The binder covers an exposed strand of its target, a DUF4359 domain-containing protein from Bacteroidota, along with the neighbouring sheet face, part of a helix and a hydrophobic stretch near the N terminus. It is an 87-residue minibinder whose fourth strand pairs with the exposed strand while its second helix lies across the sheet. All structures and binding effects here are predicted by computation, with no experimental measurement behind them.

Target sequence: MKNFFTLILLIGMGLPVWAQNQSSISYKANDSVMVTAILRHLQENPVDSIQARVMKQQFYQKLNKSHARILSWNVVMGIGQIITLRFKPEYTREVNQVFESGAWGGFKTEFYPSYDFLPIYPVMLEKEKKLNK

Starting binder: SVKALFAHLNPSYIAALVGMLATGDFSKIFPYPVEKKKLPSDDPDKEITEYKIFNKNGNVVVILIVVFDKKENEYKVTIFLNPDDDD

Here is the predicted structure of the unmutated complex.
């Protein structure tokens, strides 16, 4: 990972102290990613009106036809809806457009990079038990 | 904070973030300014892109060097955190 071009770039940017705070990761371009969409209820819009707008915009059909796989979909009181998606990064624009054209006007939408912590939790639990007598 | 996004590196998380930064499609929900710059590469099979992420004060707090290897169909992301600046 330490090649001549990377070193020249760091020196050219004047960031030698930043080199001590670097990390590297690799991934395949076609690996699927996890993204969380949050659909927030707008306080001035009744729920029935929001659903009518979303259905008129064919949001559910658009999402079904997209390359996004729905991993979970939760309606959370006081927040809105939280949808966990998996798709290849090449479809990021397509997935964003599904929400823009299908959910906007009914919801305020946000997208966050995510990762699955469930398989990490048992590891952290065992570490915690070892730290606490 | 911007640095907190990089505290626990996960390839899927970074892939999603880079995909968002590369297309600009999620820039409206990413609360920090980003500058994107294509860098020269000595290897014709590799494309190099620099992302500078700024805090709300206008200081660069994160730099990503993204190398895409066309032959291996693989991304390598090197992440530099500014040790002197917290957002």
């Amino acid at each position: 990972m330490k090649n001549f071009f990377t070193l020249i770039l760091l020196i050219g940017m004047g960031l030698p102290v930043w080199a001590q705070n670097q990390s590297s990761i690799s991934y395949k371009a076609n690996d699927s990613v996890m993204v969380t969409a949050i659909l927030r209820h707008l306080q001035e819009n009744p729920v029935d009106s929001i659903q009518a707008r979303v259905m008129k915009q064919q949001f559910y059909q658009k999402l079904n036809k997209s390359h996004a796989r729905i991993l979970s979909w939760n309606v959370v009181m006081g927040i809105g809806q939280i949808i966990t998606l998996r798709f290849k990064p090449e479809y990021t624009r397509e997935v964003n457009q599904v929400f823009e054209s299908g959910a906007w006007g009914g919801f305020k939408t946000e997208f966050y990079p995510s990762y699955d912590f469930l398989p990490i939790y048992p590891v952290m639990l065992e570490k915690e038990k070892k730290l606490n007598k | 904070s911007v640095k907190a996004l990089f505290a626990h590196l996960n390839p899927s998380y970074i892939a999603a973030l880079v995909g968002m930064l590369a297309t600009g499609d999620f820039s409206k929900i990413f609360p920090y300014p980003v500058e994107k710059k294509k860098l020269p590469s000595d290897d014709p099979d590799k494309e190099i892109t620099e992302y500078k992420i700024f805090n709300k004060n206008g200081n660069v707090v994160v730099i990503l060097i993204v190398v895409f290897d066309k032959k291996e169909n693989e991304y390598k992301v090197t992440i530099f955190l500014n040790p002197d600046d917290d957002d």

Residues belong to the binder unless marked as the target's. Each variant is built on and compared with the running best, initially the starting binder, and only replacements that improve the prediction carry forward.

What follows from I to T at position 14 and V to S at position 77?

Prediction: The effect is strongly negative. I14 touches target I25, while V77 pairs with that residue's backbone and rests against target Y27. The variant cannot be placed reliably. Polar side chains probably suit this hydrophobic patch poorly, though neither replacement is tested alone.

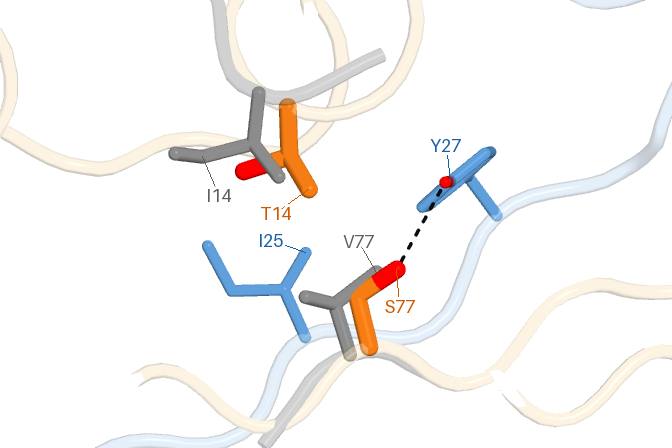
V to S at position 77 and I to T at position 14 near target I25 and Y27, with old side chains gray, new ones orange and target residues blue. Dashes in these pictures mark polar contacts in a single prediction; the discussion ignores those that don't recur across predictions.

How does the binder fare with L to I at position 39 and K to M at position 52?

Prediction: Predicted binding is essentially unchanged. Loop residue L39 touches target L9, and K52 grazes target M13. Neither new residue holds a steady contact, suggesting that these interactions are dispensable.

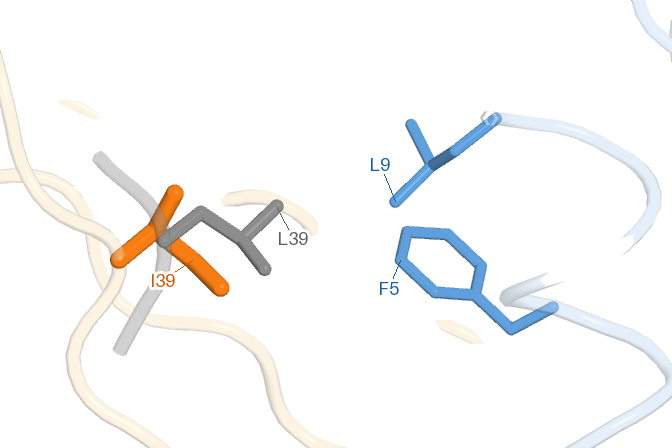
L to I at position 39, with target F5 and L9.

What about N to A at position 10 and N to H at position 82?

Prediction: The pair is expected to hurt. Both asparagines sit in loops, N10 against target Y115 and N82 against target W18. The variant has no dependable modelled arrangement, so contacts cannot show which replacement matters.

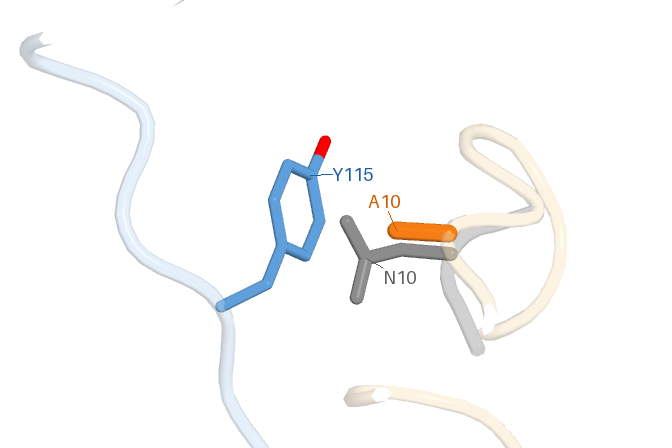
N to A at position 10, with target Y115.

What comes of I to L at position 63 and F to I at position 80?

Prediction: The predicted effect is neutral. Position 63 trades target M13 and W18 for target L7. Position 80 loses target L10 but keeps target W18 and Q22. These strand positions seem to accept different hydrophobic shapes.

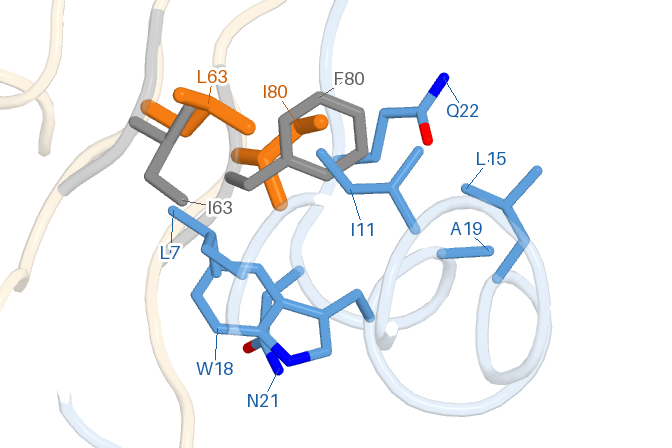
F to I at position 80 and I to L at position 63, with target L7, W18 and Q22.

How do K to D at position 28 and I to V at position 48 compare?

Prediction: Expected binding stays about level. In the third helix, D28 meets target W104 more fully than lysine does, without evident benefit. Position 48 has no lasting target contact in either form.

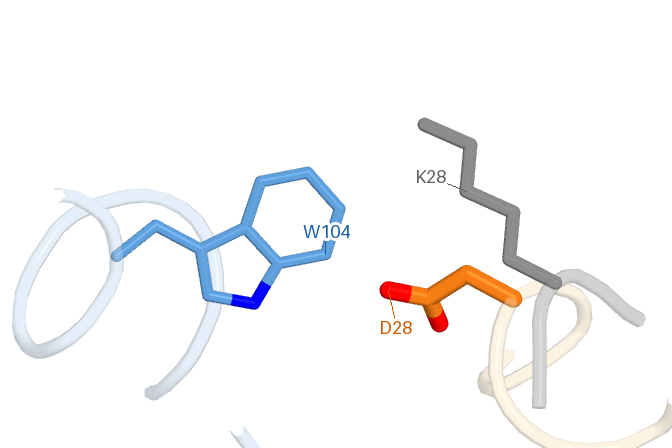
K to D at position 28, with target W104.

What happens with G to A at position 19 and V to A at position 61?

Prediction: This is a better predicted binder and becomes the running best. G19 only grazes target T92, whereas A19 rests on target P89. Position 61 brushes target W18 before and after. Elsewhere, M20 gains target Y112 and D25 loses its packing against target N96. Alanine may fill a small gap and steady the second helix, but either replacement could contribute.

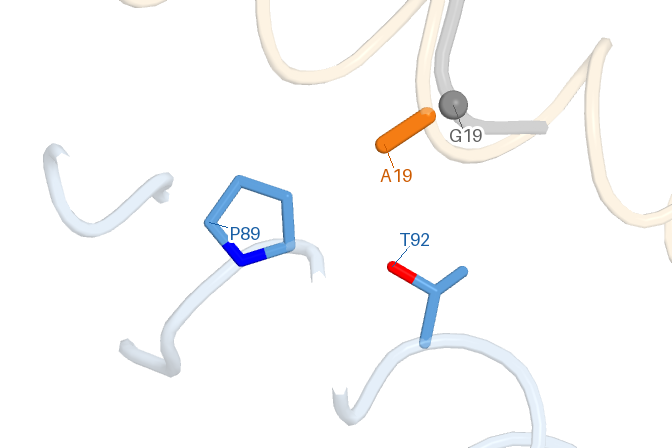
G to A at position 19, with target P89 and T92.

What follows from L to P at position 9 and D to E at position 25?

Prediction: Predicted binding is about the same. L9 contacts target S23 and I25, while proline only skims the latter. E25 keeps the salt bridge to target R93 and adds a hydrogen bond to target N96, but approaches the like charge of target E100. Gains and losses may cancel.

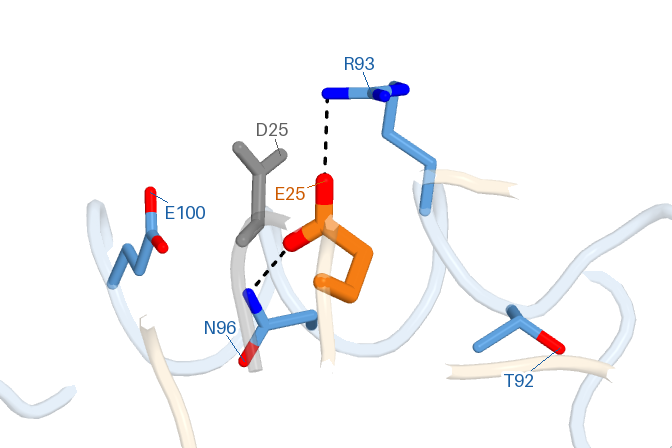
D to E at position 25, with target R93, N96 and E100.

How does the binder fare with I to R at position 14 and V to I at position 77?

Prediction: Predicted binding is sharply reduced. The original residues cover target I25 and Y27, and no trustworthy complex emerges once they are replaced. Burying arginine's charge is a plausible cause, although isoleucine could also crowd the paired strands.

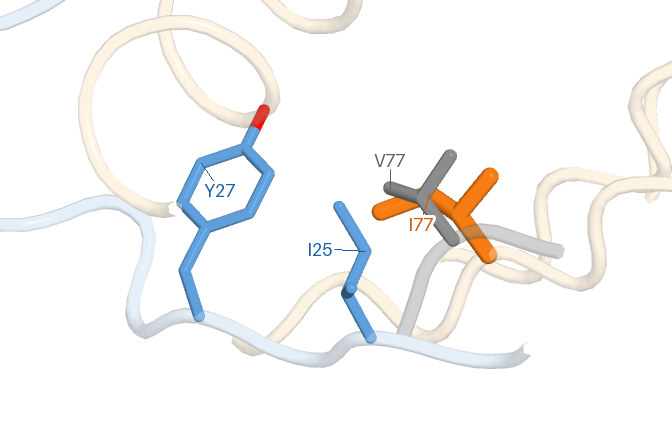
V to I at position 77, with target I25 and Y27.

What about K to S at position 36 and V to L at position 60?

Prediction: The pair is expected to make little difference. Position 36 has no steady target contact either way, and L60 leans on target W18 just as valine does.

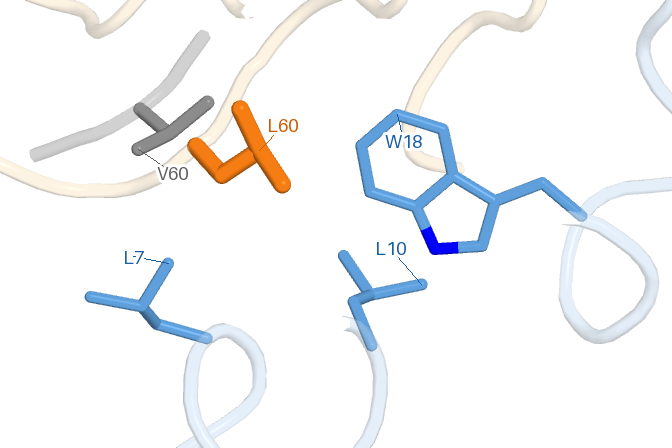
V to L at position 60, with target L7, L10 and W18.

What comes of A to K at position 16 and F to L at position 68?

Prediction: This is a far poorer predicted binder. A16 nestles against target V33 and P113, while F68 only brushes target A29. The variant's placement is uncertain, but a long, charged lysine probably cannot fit where alanine's methyl group meets the sheet.

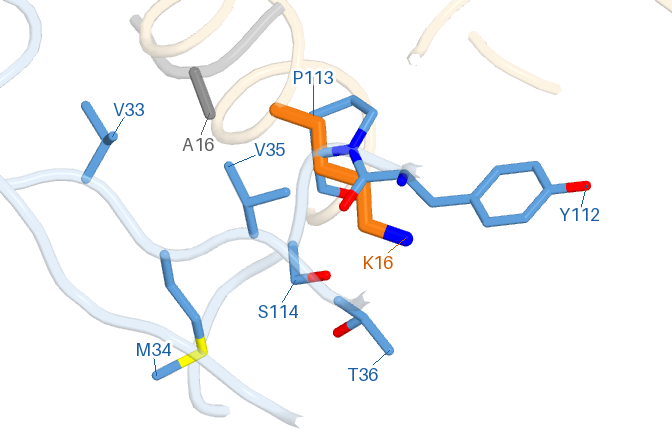
A to K at position 16, overlaid on the earlier design's pose, with target V33 and P113.

What happens with T to S at position 23 and D to E at position 25?

Prediction: The predicted effect is positive, and both replacements join the running best. S23 preserves threonine's contact with target T92 and its backbone hydrogen bond to target R93. The longer E25 keeps the salt bridge, packs against target R93 and N96 and hydrogen-bonds to the latter, despite nearby target E100. Its reach may help, but it gives no gain alongside P9, so it cannot take sole credit.

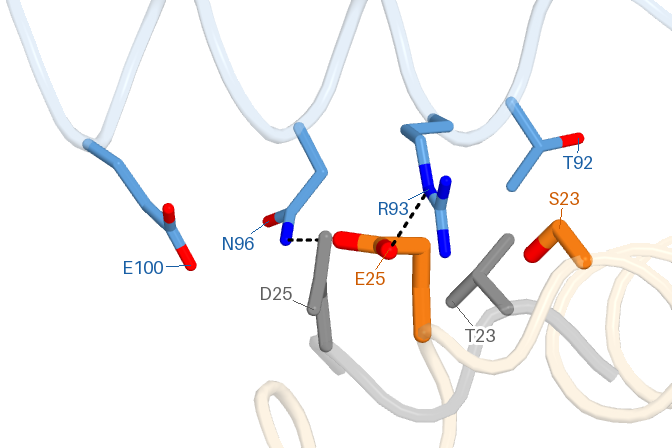
D to E at position 25 and T to S at position 23, with target T92, R93, N96 and E100.

How do Y to K at position 75 and F to L at position 80 compare?

Prediction: Predicted binding is improved, making this the running best. Like tyrosine, K75 pairs with the backbone of target Y27 and lies against target Y27 and A29. L80 keeps target W18 but gives up target L9 and Q22. Elsewhere, H8 loses target Y115, while N73 gains packing and a hydrogen bond with target N30. A better seated strand end might explain the gain.

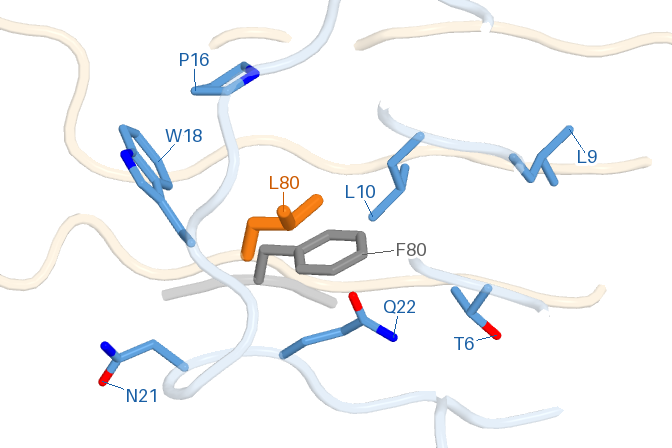
F to L at position 80, with target L9, W18 and Q22.

What follows from Y to W at position 13 and I to L at position 63?

Prediction: Modelled binding holds steady. W13 retains target P113 and Y115 but loses target S114. L63 stays on target W18 while exchanging target P16 for L15. Both replacements conserve the general chemistry, which may be enough here.

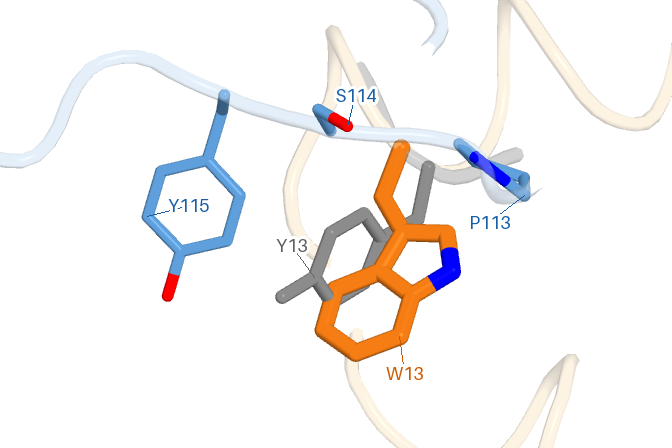
Y to W at position 13, with target P113, S114 and Y115.

What about E to D at position 72 and K to Y at position 75?

Prediction: The predicted effect is negative. E72 makes a backbone hydrogen bond to target K28, which D72 hardly reaches. Tyrosine keeps lysine's contacts, yet N73 loses target N30 and I29 loses target N96. This again points to the strand end, without separating the two replacements.

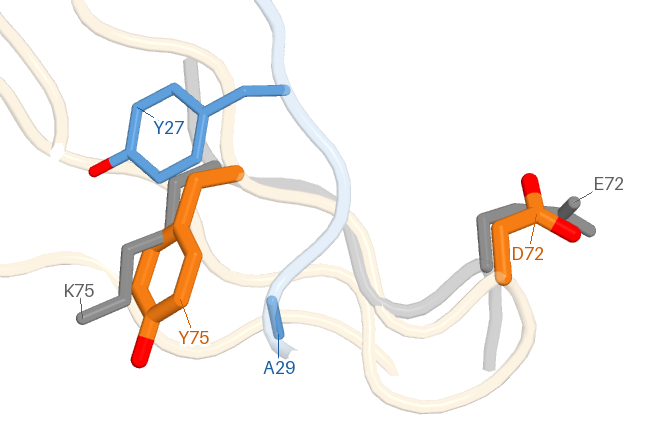
K to Y at position 75 and E to D at position 72, with target Y27 and A29.

What comes of F to I at position 30 and V to G at position 77?

Prediction: These replacements are expected to hurt greatly. I30 loses phenylalanine's contact with target Y112. G77 keeps the backbone pairing with target I25 but has no side chain to set against target Y27. Lost packing and a more flexible strand are likely causes.

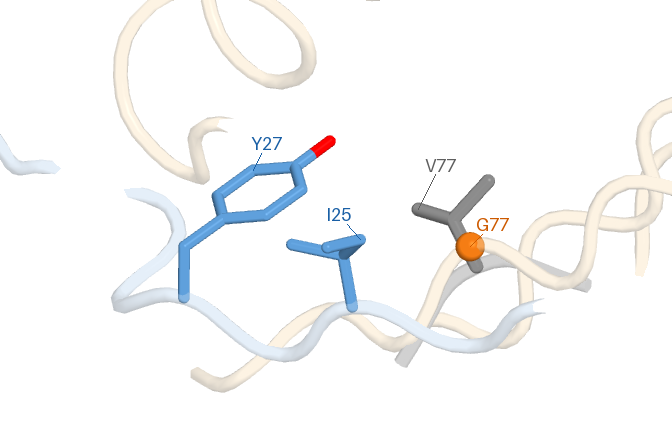
V to G at position 77, with target I25 and Y27.

What happens with F to L at position 68 and K to R at position 75?

Prediction: Predicted binding is effectively unchanged. L68 loosens phenylalanine's contact with target A29, while R75 keeps lysine's contacts and adds a hydrogen bond to that alanine's backbone. Tolerance of L68 here suggests that K16 drives the large loss when those two appear together.

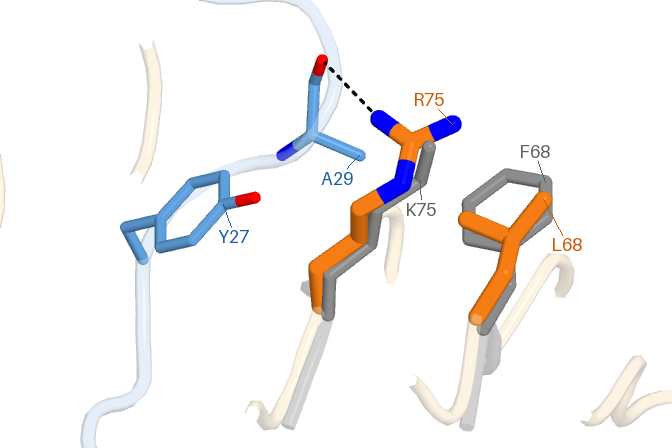
K to R at position 75 and F to L at position 68, with target Y27 and A29.

The overall best design carries A19, S23, E25, A61, K75 and L80. It is a far better predicted binder than the start, with a confidently modelled interface.

Final binder: SVKALFAHLNPSYIAALVAMLASGEFSKIFPYPVEKKKLPSDDPDKEITEYKIFNKNGNVAVILIVVFDKKENEKKVTILLNPDDDD

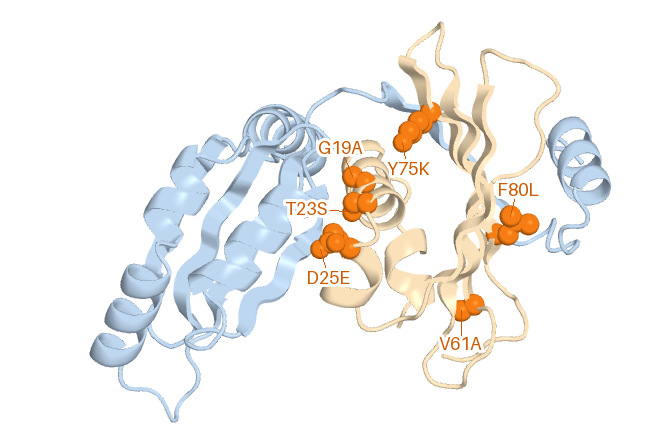
The final complex, with the target pale blue, the binder pale orange and side chains that differ from the start as orange spheres.

For this target, the predictions favor a binder strand whose positions 73, 75, 77, 79 and 81 pair with the target backbone from A29 to N21. They favor hydrophobic I14 and V77 over target I25 and Y27, and small alanines at 16 and 19 where the helix meets the target. Around this core, they favor S23 with E25 beside target R93 and N96, and E72 with lysine or arginine at 75, in designs where N73 reaches target N30. Positions 60, 63 and 80, around target W18, accept several hydrophobic shapes.

Because the replacements come in pairs, these individual preferences are inferences. The clearest things to avoid are polar or charged residues at 14, a long charged residue at 16, and serine or glycine at 77. It is also prudent to keep N10, F30 and N82, since the variants replacing them are poorer predicted binders.